The target is a cytochrome c domain-containing protein from a Nitrospirota bacterium.

Target sequence: MKKLMFGLVLMLCFSFTASADDVKNGEAIFHKKCKACHRLTDGTKVGPGLLGVTKRRSMEWLHRWLQNPKGMIKSGDPIAVALKKKYKKTMRKLKEMQTEQNRKDIIAFLKQNDSAL

Starting minibinder: NMMLEIIRSLKETTFKMLVFLEDDPESPQAEARAAFIRANGLSPEDVEEIEDILIKIYSSLDDIERLLQ

Predicted structure:
Amino acid sequence: MKKLMFGLVLMLCFSFTASADDVKNGEAIFHKKCKACHRLTDGTKVGPGLLGVTKRRSMEWLHRWLQNPKGMIKSGDPIAVALKKKYKKTMRKLKEMQTEQNRKDIIAFLKQNDSAL
Amino acid sequence: NMMLEIIRSLKETTFKMLVFLEDDPESPQAEARAAFIRANGLSPEDVEEIEDILIKIYSSLDDIERLLQ
């Protein structure tokens, strides 16, 4: 009985870890794909600094933006259009951002960056 | 500081190249971009790779600038 309970607990732990937002995956994606253009502070690089971005934008807006920035500009989203006008360069559509879980993970990482605000 | 001024100039030039290579039909540079792509036989994947390299160059120049400030 004691050994059977251990097997069940291990299976449940693996299942739950697969469904949680993964800040470490979000951080890894940021360093690999985002850091070249964005600071985690308020300072501009190629694009805007990302400090406070999770306070300024809804989760729905961030999901749409990360998934297809050019499409949002083309659709006339006022925030997306203003970003293109100010920064001149459109943010690239990334393969990593086509996965909902990867978008959740990067947003969780950005929320952690904003947690001291 | 001559070095800091040179780094900032290189960043600006690199950024202008990134803006030039962006696929933006409304850009005043769109026709020149198309001619550049045709003249060099570049695929969309080639343009993306060049952009990735230029972004890395810009990021490295930005790192140098920050160390000199």
């Amino acid at each position: 009985m004691k050994k059977l309970m251990f097997g069940l607990v291990l299976m449940l732990c693996f299942s739950f870890t697969a469904s949680a937002d993964d800040v470490k995956n979000g951080e890894a994606i940021f360093h690999k794909k985002c850091k070249a253009c964005h600071r985690l502070t308020d300072g501009t690089k190629v694009g805007p600094g990302l400090l406070g971005v999770t306070k300024r934008r809804s989760m729905e807006w961030l999901h749409r933006w990360l998934q297809n920035p050019k499409g949002m500009i083309k659709s006339g989203d006022p925030i997306a259009v203003a970003l293109k006008k100010k920064y001149k360069k459109t943010m690239r559509k990334l393969k990593e951002m086509q996965t909902e879980q990867n978008r959740k993970d990067i947003i969780a990482f950005l929320k952690q960056n904003d947690s001291a605000l | 500081n001559m070095m800091l001024e040179i780094i900032r100039s290189l960043k600006e030039t690199t950024f202008k190249m990134l803006v030039f290579l962006e696929d933006d039909p409304e850009s005043p540079q769109a026709e020149a971009r198309a001619a550049f792509i045709r003249a060099n036989g570049l695929s969309p994947e080639d343009v993306e790779e060049i952009e990735d390299i230029l972004i890395k160059i810009y990021s490295s120049l930005d790192d140098i600038e920050r160390l000199l400030q």

All structures and binding outcomes here are computed, not measured.

## Candidate 1

The binder takes tryptophan in place of Phe15 and histidine in place of Glu22. Phe15 rests against target Val46 and Lys88; Glu22 salt-bridges target Lys84, touches Lys89 and hydrogen-bonds to Thr90. The edits are predicted to compromise binding severely. No reliable pose emerges, and neither edit can be blamed alone.

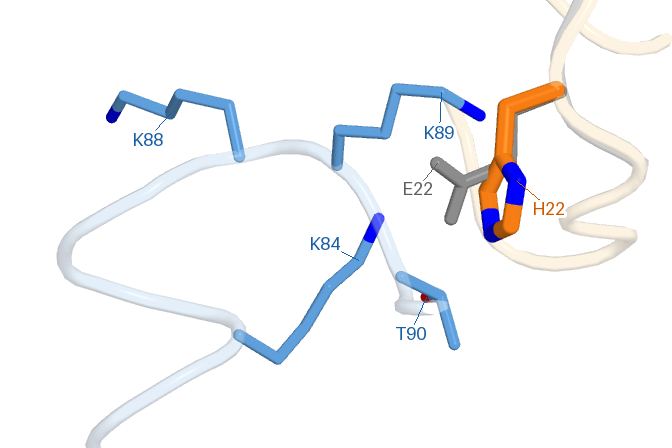
Histidine (orange) in place of Glu22 (gray), overlaid on the earlier pose beside target Lys84, Lys89 and Thr90 (blue). Here and below, any dashes link polar atoms that lie close in one sampled model; the description keeps to bonds found in a majority of the models.

## Candidate 2

Valine goes in place of Phe15, which touches target Val46 and Lys88, and tyrosine in place of Asp24, which salt-bridges target Lys84. The modelled binder falls far short of the starting design. Val15 makes no lasting contact, and Tyr24 merely leans on Lys84. Lost packing, lost charge or both could be responsible.

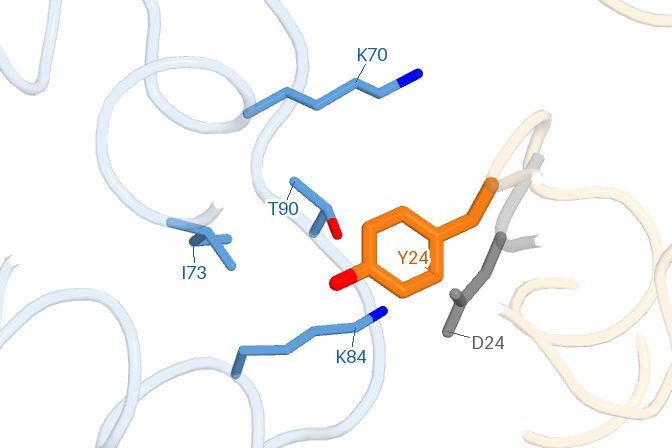
Tyrosine in place of Asp24, near target Lys70 and Lys84.

## Candidate 3

This candidate has asparagine in place of Val19, which grazes target Lys88, and phenylalanine in place of Glu51, which salt-bridges target Lys89 and Arg92. It is predicted to bind far less favorably than the start. Its placement is uncertain, though removing an acid between two basic residues plausibly contributes.

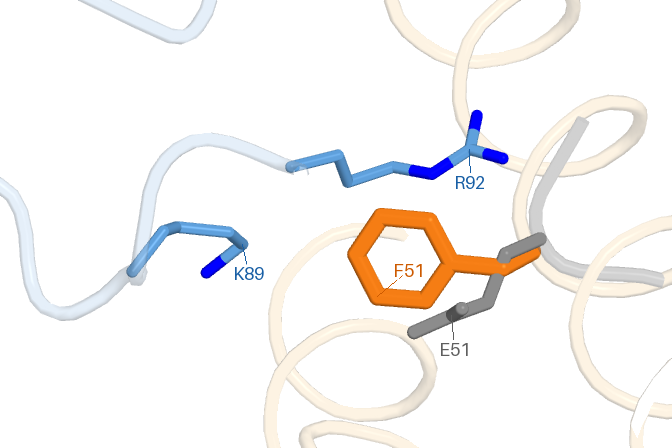
Phenylalanine in place of Glu51, near target Lys89 and Arg92.

## Candidate 4

The sole edit is asparagine in place of Asp62, which salt-bridges target Arg39 and lies against Lys45. The binder is expected to grip far more loosely. No dependable pose results. Asparagine is similar in size but neutral, so the charge probably matters.

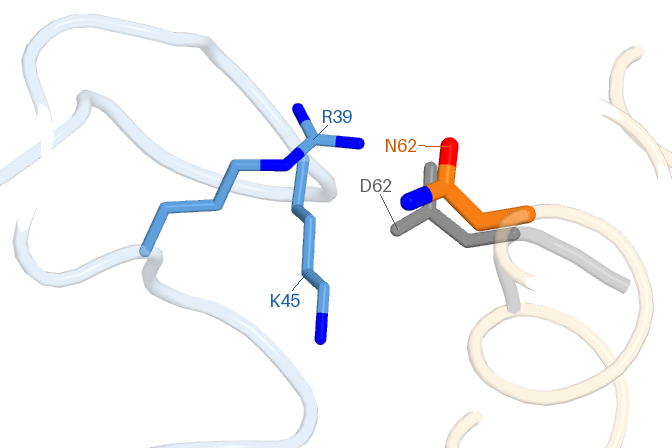
Asparagine in place of Asp62, near target Arg39 and Lys45.

## Candidate 5

Arginine goes in place of Glu22, the partner of target Lys84, Lys89 and Thr90. The computed verdict is a large loss. New contacts cannot be assigned, but a positive side chain would likely repel those lysines.

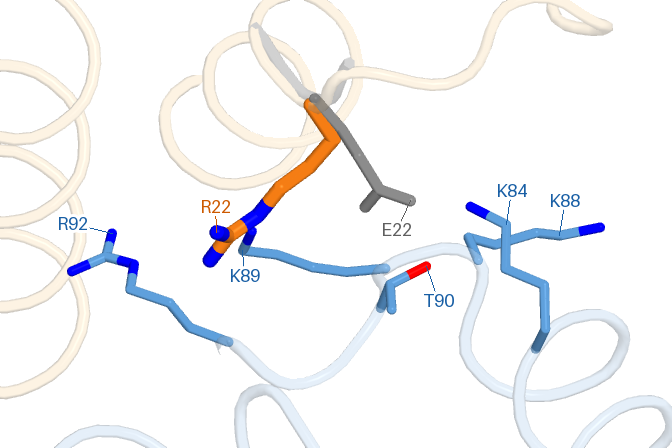
Arginine in place of Glu22, overlaid on the earlier pose beside target Lys84, Lys89 and Thr90.

## Candidate 6

In the binder's first helix, valine goes in place of Thr14, which has no stable target contact. Predicted binding is essentially unchanged. Valine also stays clear of the target, which probably explains this. The start remains the best design so far.

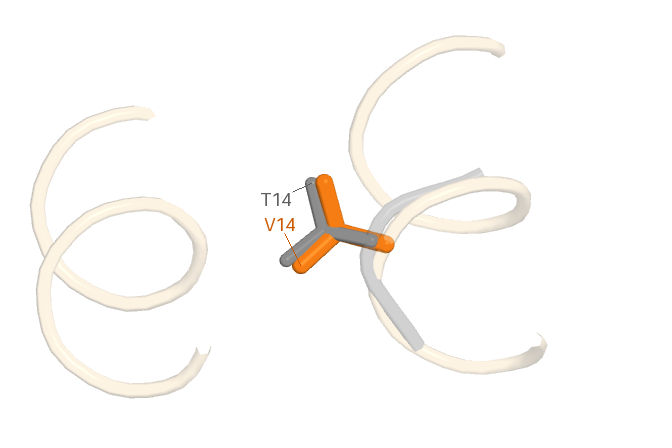
Valine in place of Thr14, with no target residue nearby.

## Candidate 7

Here we have tyrosine in place of Phe15, beside target Val46 and Lys88, and glycine in place of Asp52, which salt-bridges target Arg92. Together they appear to damage modelled binding badly. Without a trustworthy pose, the cause is open: the added hydroxyl may fit poorly, or glycine may loosen the binder's third helix.

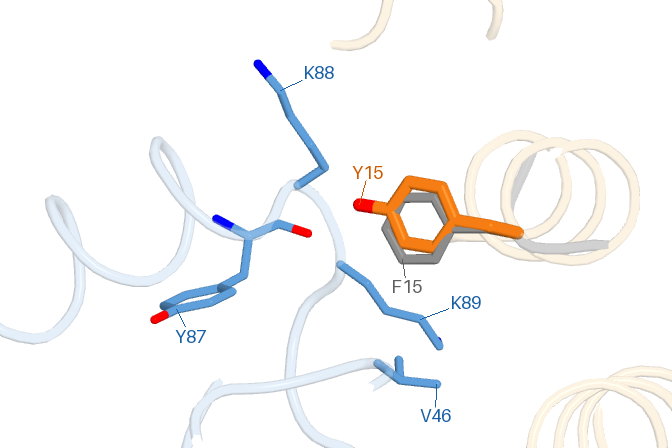
Tyrosine in place of Phe15, overlaid on the earlier pose beside target Val46 and Lys88.

## Candidate 8

Glutamate goes in place of Pro25, a loop residue without a steady partner, and phenylalanine in place of Tyr58, which lies against target Lys45 and Val46. This binder is predicted to outbind the start, and both edits carry forward. Glu25 salt-bridges target Lys70 and Lys74, while Phe58 keeps the ring's contacts. The new charge pairing is a likely reason, although neither edit is tested alone.

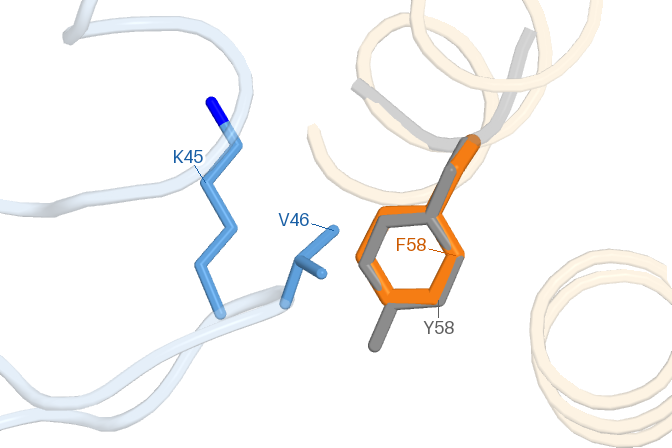
Phenylalanine in place of Tyr58, near target Lys45 and Val46.

## Candidate 9

The edits are aspartate in place of Ser59, which touches target Ala36 and hydrogen-bonds to Lys45, and glutamine in place of Arg66, which sits near target Arg39. This variant is predicted to bind more favorably than the best design so far, and both edits stay. Binder Asp59 and Asp62 now both salt-bridge Lys45, while Gln66 only brushes Arg39. Added attraction and relieved repulsion may each contribute.

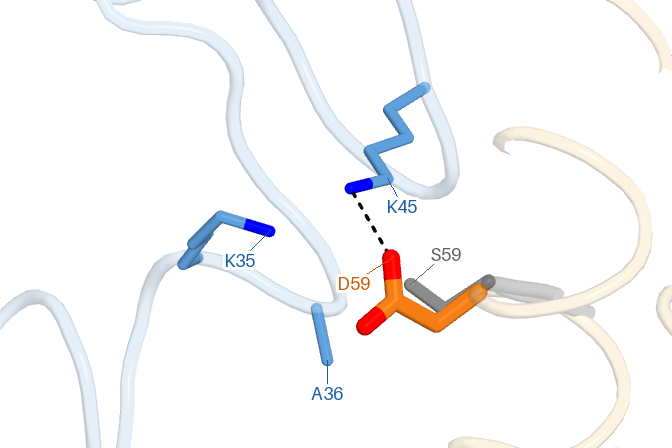
Aspartate in place of Ser59, near target Ala36 and Lys45.

## Candidate 10

Valine goes in place of Phe15, now against target Val46, Lys88 and Lys89, and tryptophan in place of Glu51, which here just reaches target Arg92. The expected grip is far looser than that of the best design so far. No clear pose forms; valine may be too small, or tryptophan too bulky.

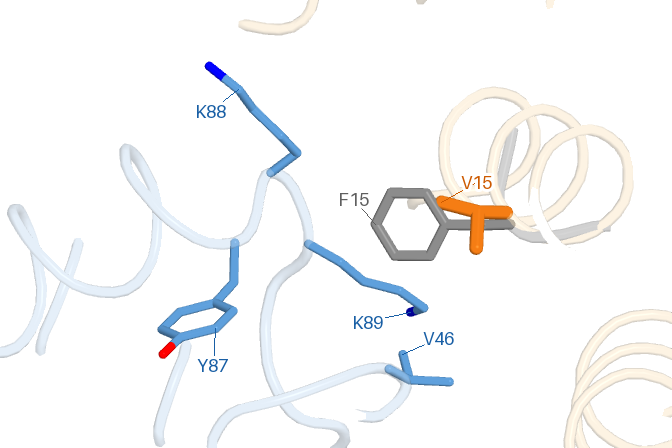
Valine in place of Phe15, overlaid on the earlier pose beside target Val46, Lys88 and Lys89.

## Candidate 11

Proline returns in place of Glu25, which salt-bridges target Lys70 and Lys74, and serine in place of Asp59, which touches target Ala36 and salt-bridges Lys45. The computed verdict is a loss. Pro25 has no steady partner, Ser59 offers only a hydrogen bond, and binder Asp62 loses its bridge to Lys45. Binder Glu51 regains bridges to target Lys89 and Arg92, apparently without making up for the missing acids.

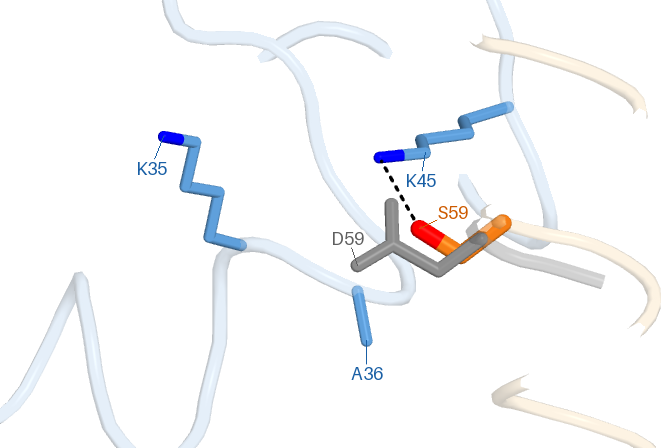
Serine in place of Asp59, near target Ala36 and Lys45.

## Candidate 12

Aspartate goes in place of Glu22, which now salt-bridges target Lys84 and Lys89 and hydrogen-bonds to Thr90. The predicted outcome is an improvement, making this the best design so far. Asp22 keeps those interactions. Binder Asp23 gains a salt bridge to target Lys70, and binder Val19 takes over from Phe15 against target Lys88, though binder Ile55 leaves target Arg92. The shorter acid may seat the loop more snugly.

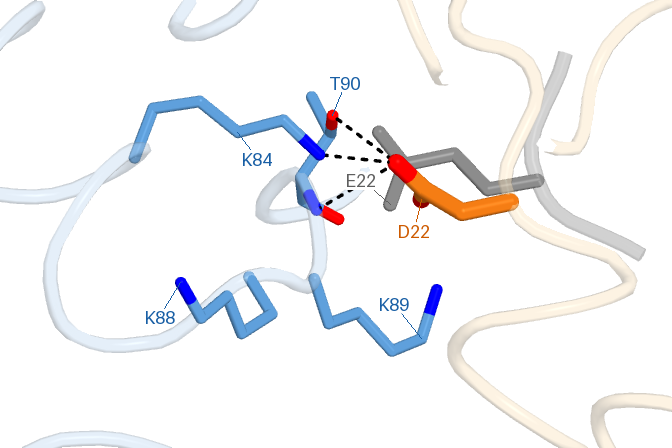
Aspartate in place of Glu22, near target Lys84, Lys89 and Thr90.

## Candidate 13

This candidate has leucine in place of Asp52, which salt-bridges target Arg92, and histidine in place of Phe58, which rests on target Lys45 and Val46. The pair appears neutral in the prediction and is not kept. Leu52 lies against Arg92, His58 preserves the ring's contacts, and binder Glu51 adds packing with target Lys89. Packing may offset the lost bridge.

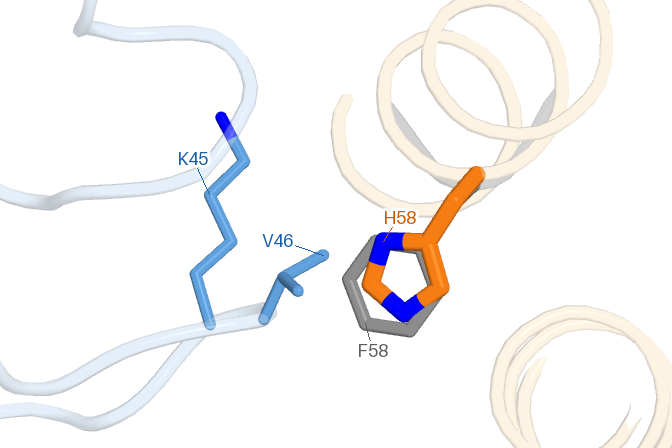
Histidine in place of Phe58, near target Lys45 and Val46.

## Candidate 14

Glutamine goes in place of Phe58, against target Lys45 and Val46, and serine in place of Asp62, which salt-bridges target Arg39 and Lys45. The modelled binder greatly underperforms the best design so far. Both new side chains scarcely reach those partners, suggesting that this patch loses packing and attraction together.

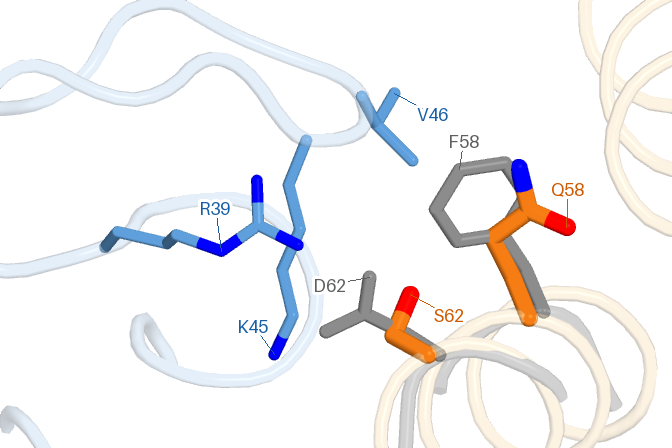
Serine in place of Asp62 and glutamine in place of Phe58, near target Arg39, Lys45 and Val46.

## Candidate 15

The edit is isoleucine in place of Glu51, which currently salt-bridges target Lys89 and Arg92. The variant is predicted to bind less favorably than the best design so far. Ile51 touches Arg92 but cannot pair with its charge, and binder Asp22 loses its bridge to Lys89. Packing alone seems an inadequate substitute here.

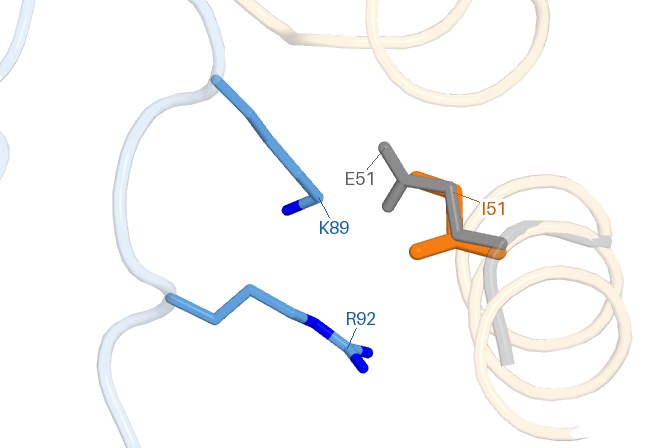
Isoleucine in place of Glu51, near target Lys89 and Arg92.

## Candidate 16

Alanine goes in place of Gln66, which skims target Arg39. The binder is expected to grip about as tightly as the best design so far, so glutamine stays. Ala66 makes no lasting contact, suggesting that glutamine's light touch contributes little.

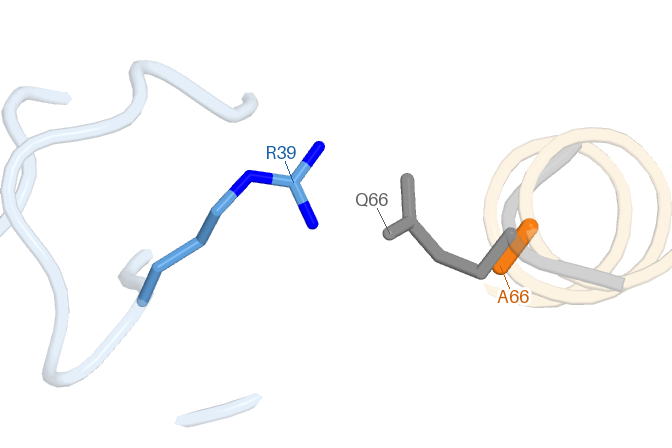
Alanine in place of Gln66, near target Arg39.

## Candidate 17

Serine goes in place of Ile55, which rests on target Cys37, and alanine in place of Asp59, which touches target Ala36 and salt-bridges Lys45. The computed verdict is a large loss. Ser55 hardly reaches the target. Ala59 still touches Ala36, but neither it nor binder Asp62 bridges Lys45. Reduced packing and lost charge may share the blame.

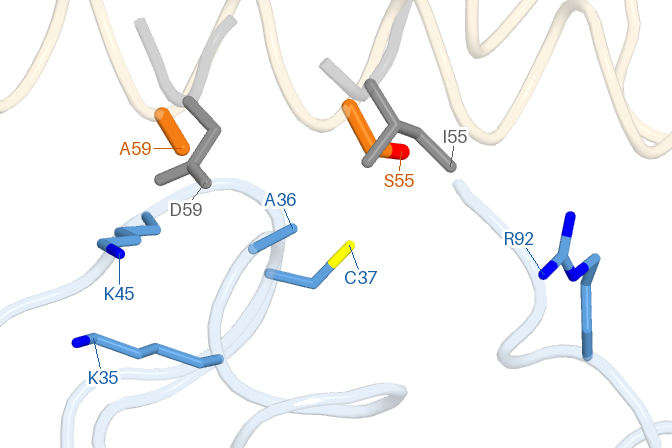
Alanine in place of Asp59 and serine in place of Ile55, near target Ala36, Cys37 and Lys45.

## What the predictions favor

Candidate 12 is the best overall, with predicted binding far better than the start's. It carries the new residues Asp22, Glu25, Phe58, Asp59 and Gln66.

Final sequence: NMMLEIIRSLKETTFKMLVFLDDDEESPQAEARAAFIRANGLSPEDVEEIEDILIKIFDSLDDIEQLLQ

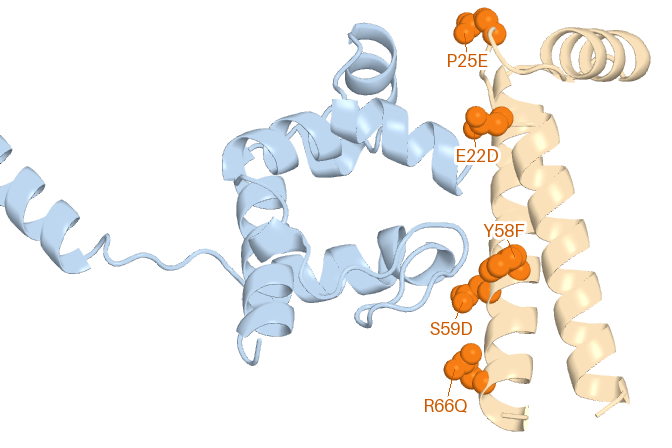
The final complex, with the target pale blue, the binder pale orange and the changed side chains as orange spheres.

The predictions favor an acidic binder against this lysine- and arginine-rich surface. In the binder's loop, acids at positions 22 to 25 meet target Lys70, Lys84 and Lys89, with aspartate preferred to glutamate at 22. Along the third helix, Glu51 pairs with target Lys89 and Arg92, Asp59 with target Lys45, and Asp62 with target Arg39 and Lys45. Single edits support the acids at 22, 51 and 62; evidence for the others is less direct.

Among these charges, the favored binder keeps substantial nonpolar side chains: Phe15 on target Val46, Ile55 on target Cys37, and a ring at 58 on target Lys45 and Val46. These preferences are inferred from paired edits. Binder positions 14 and 52 seem more tolerant, and 66 accepts either glutamine or alanine.

The predictions argue against placing positive charge opposite the target's basic residues, neutralizing the key acids and, more tentatively, replacing Phe15 or trading Ile55 and Phe58 for polar side chains without rings.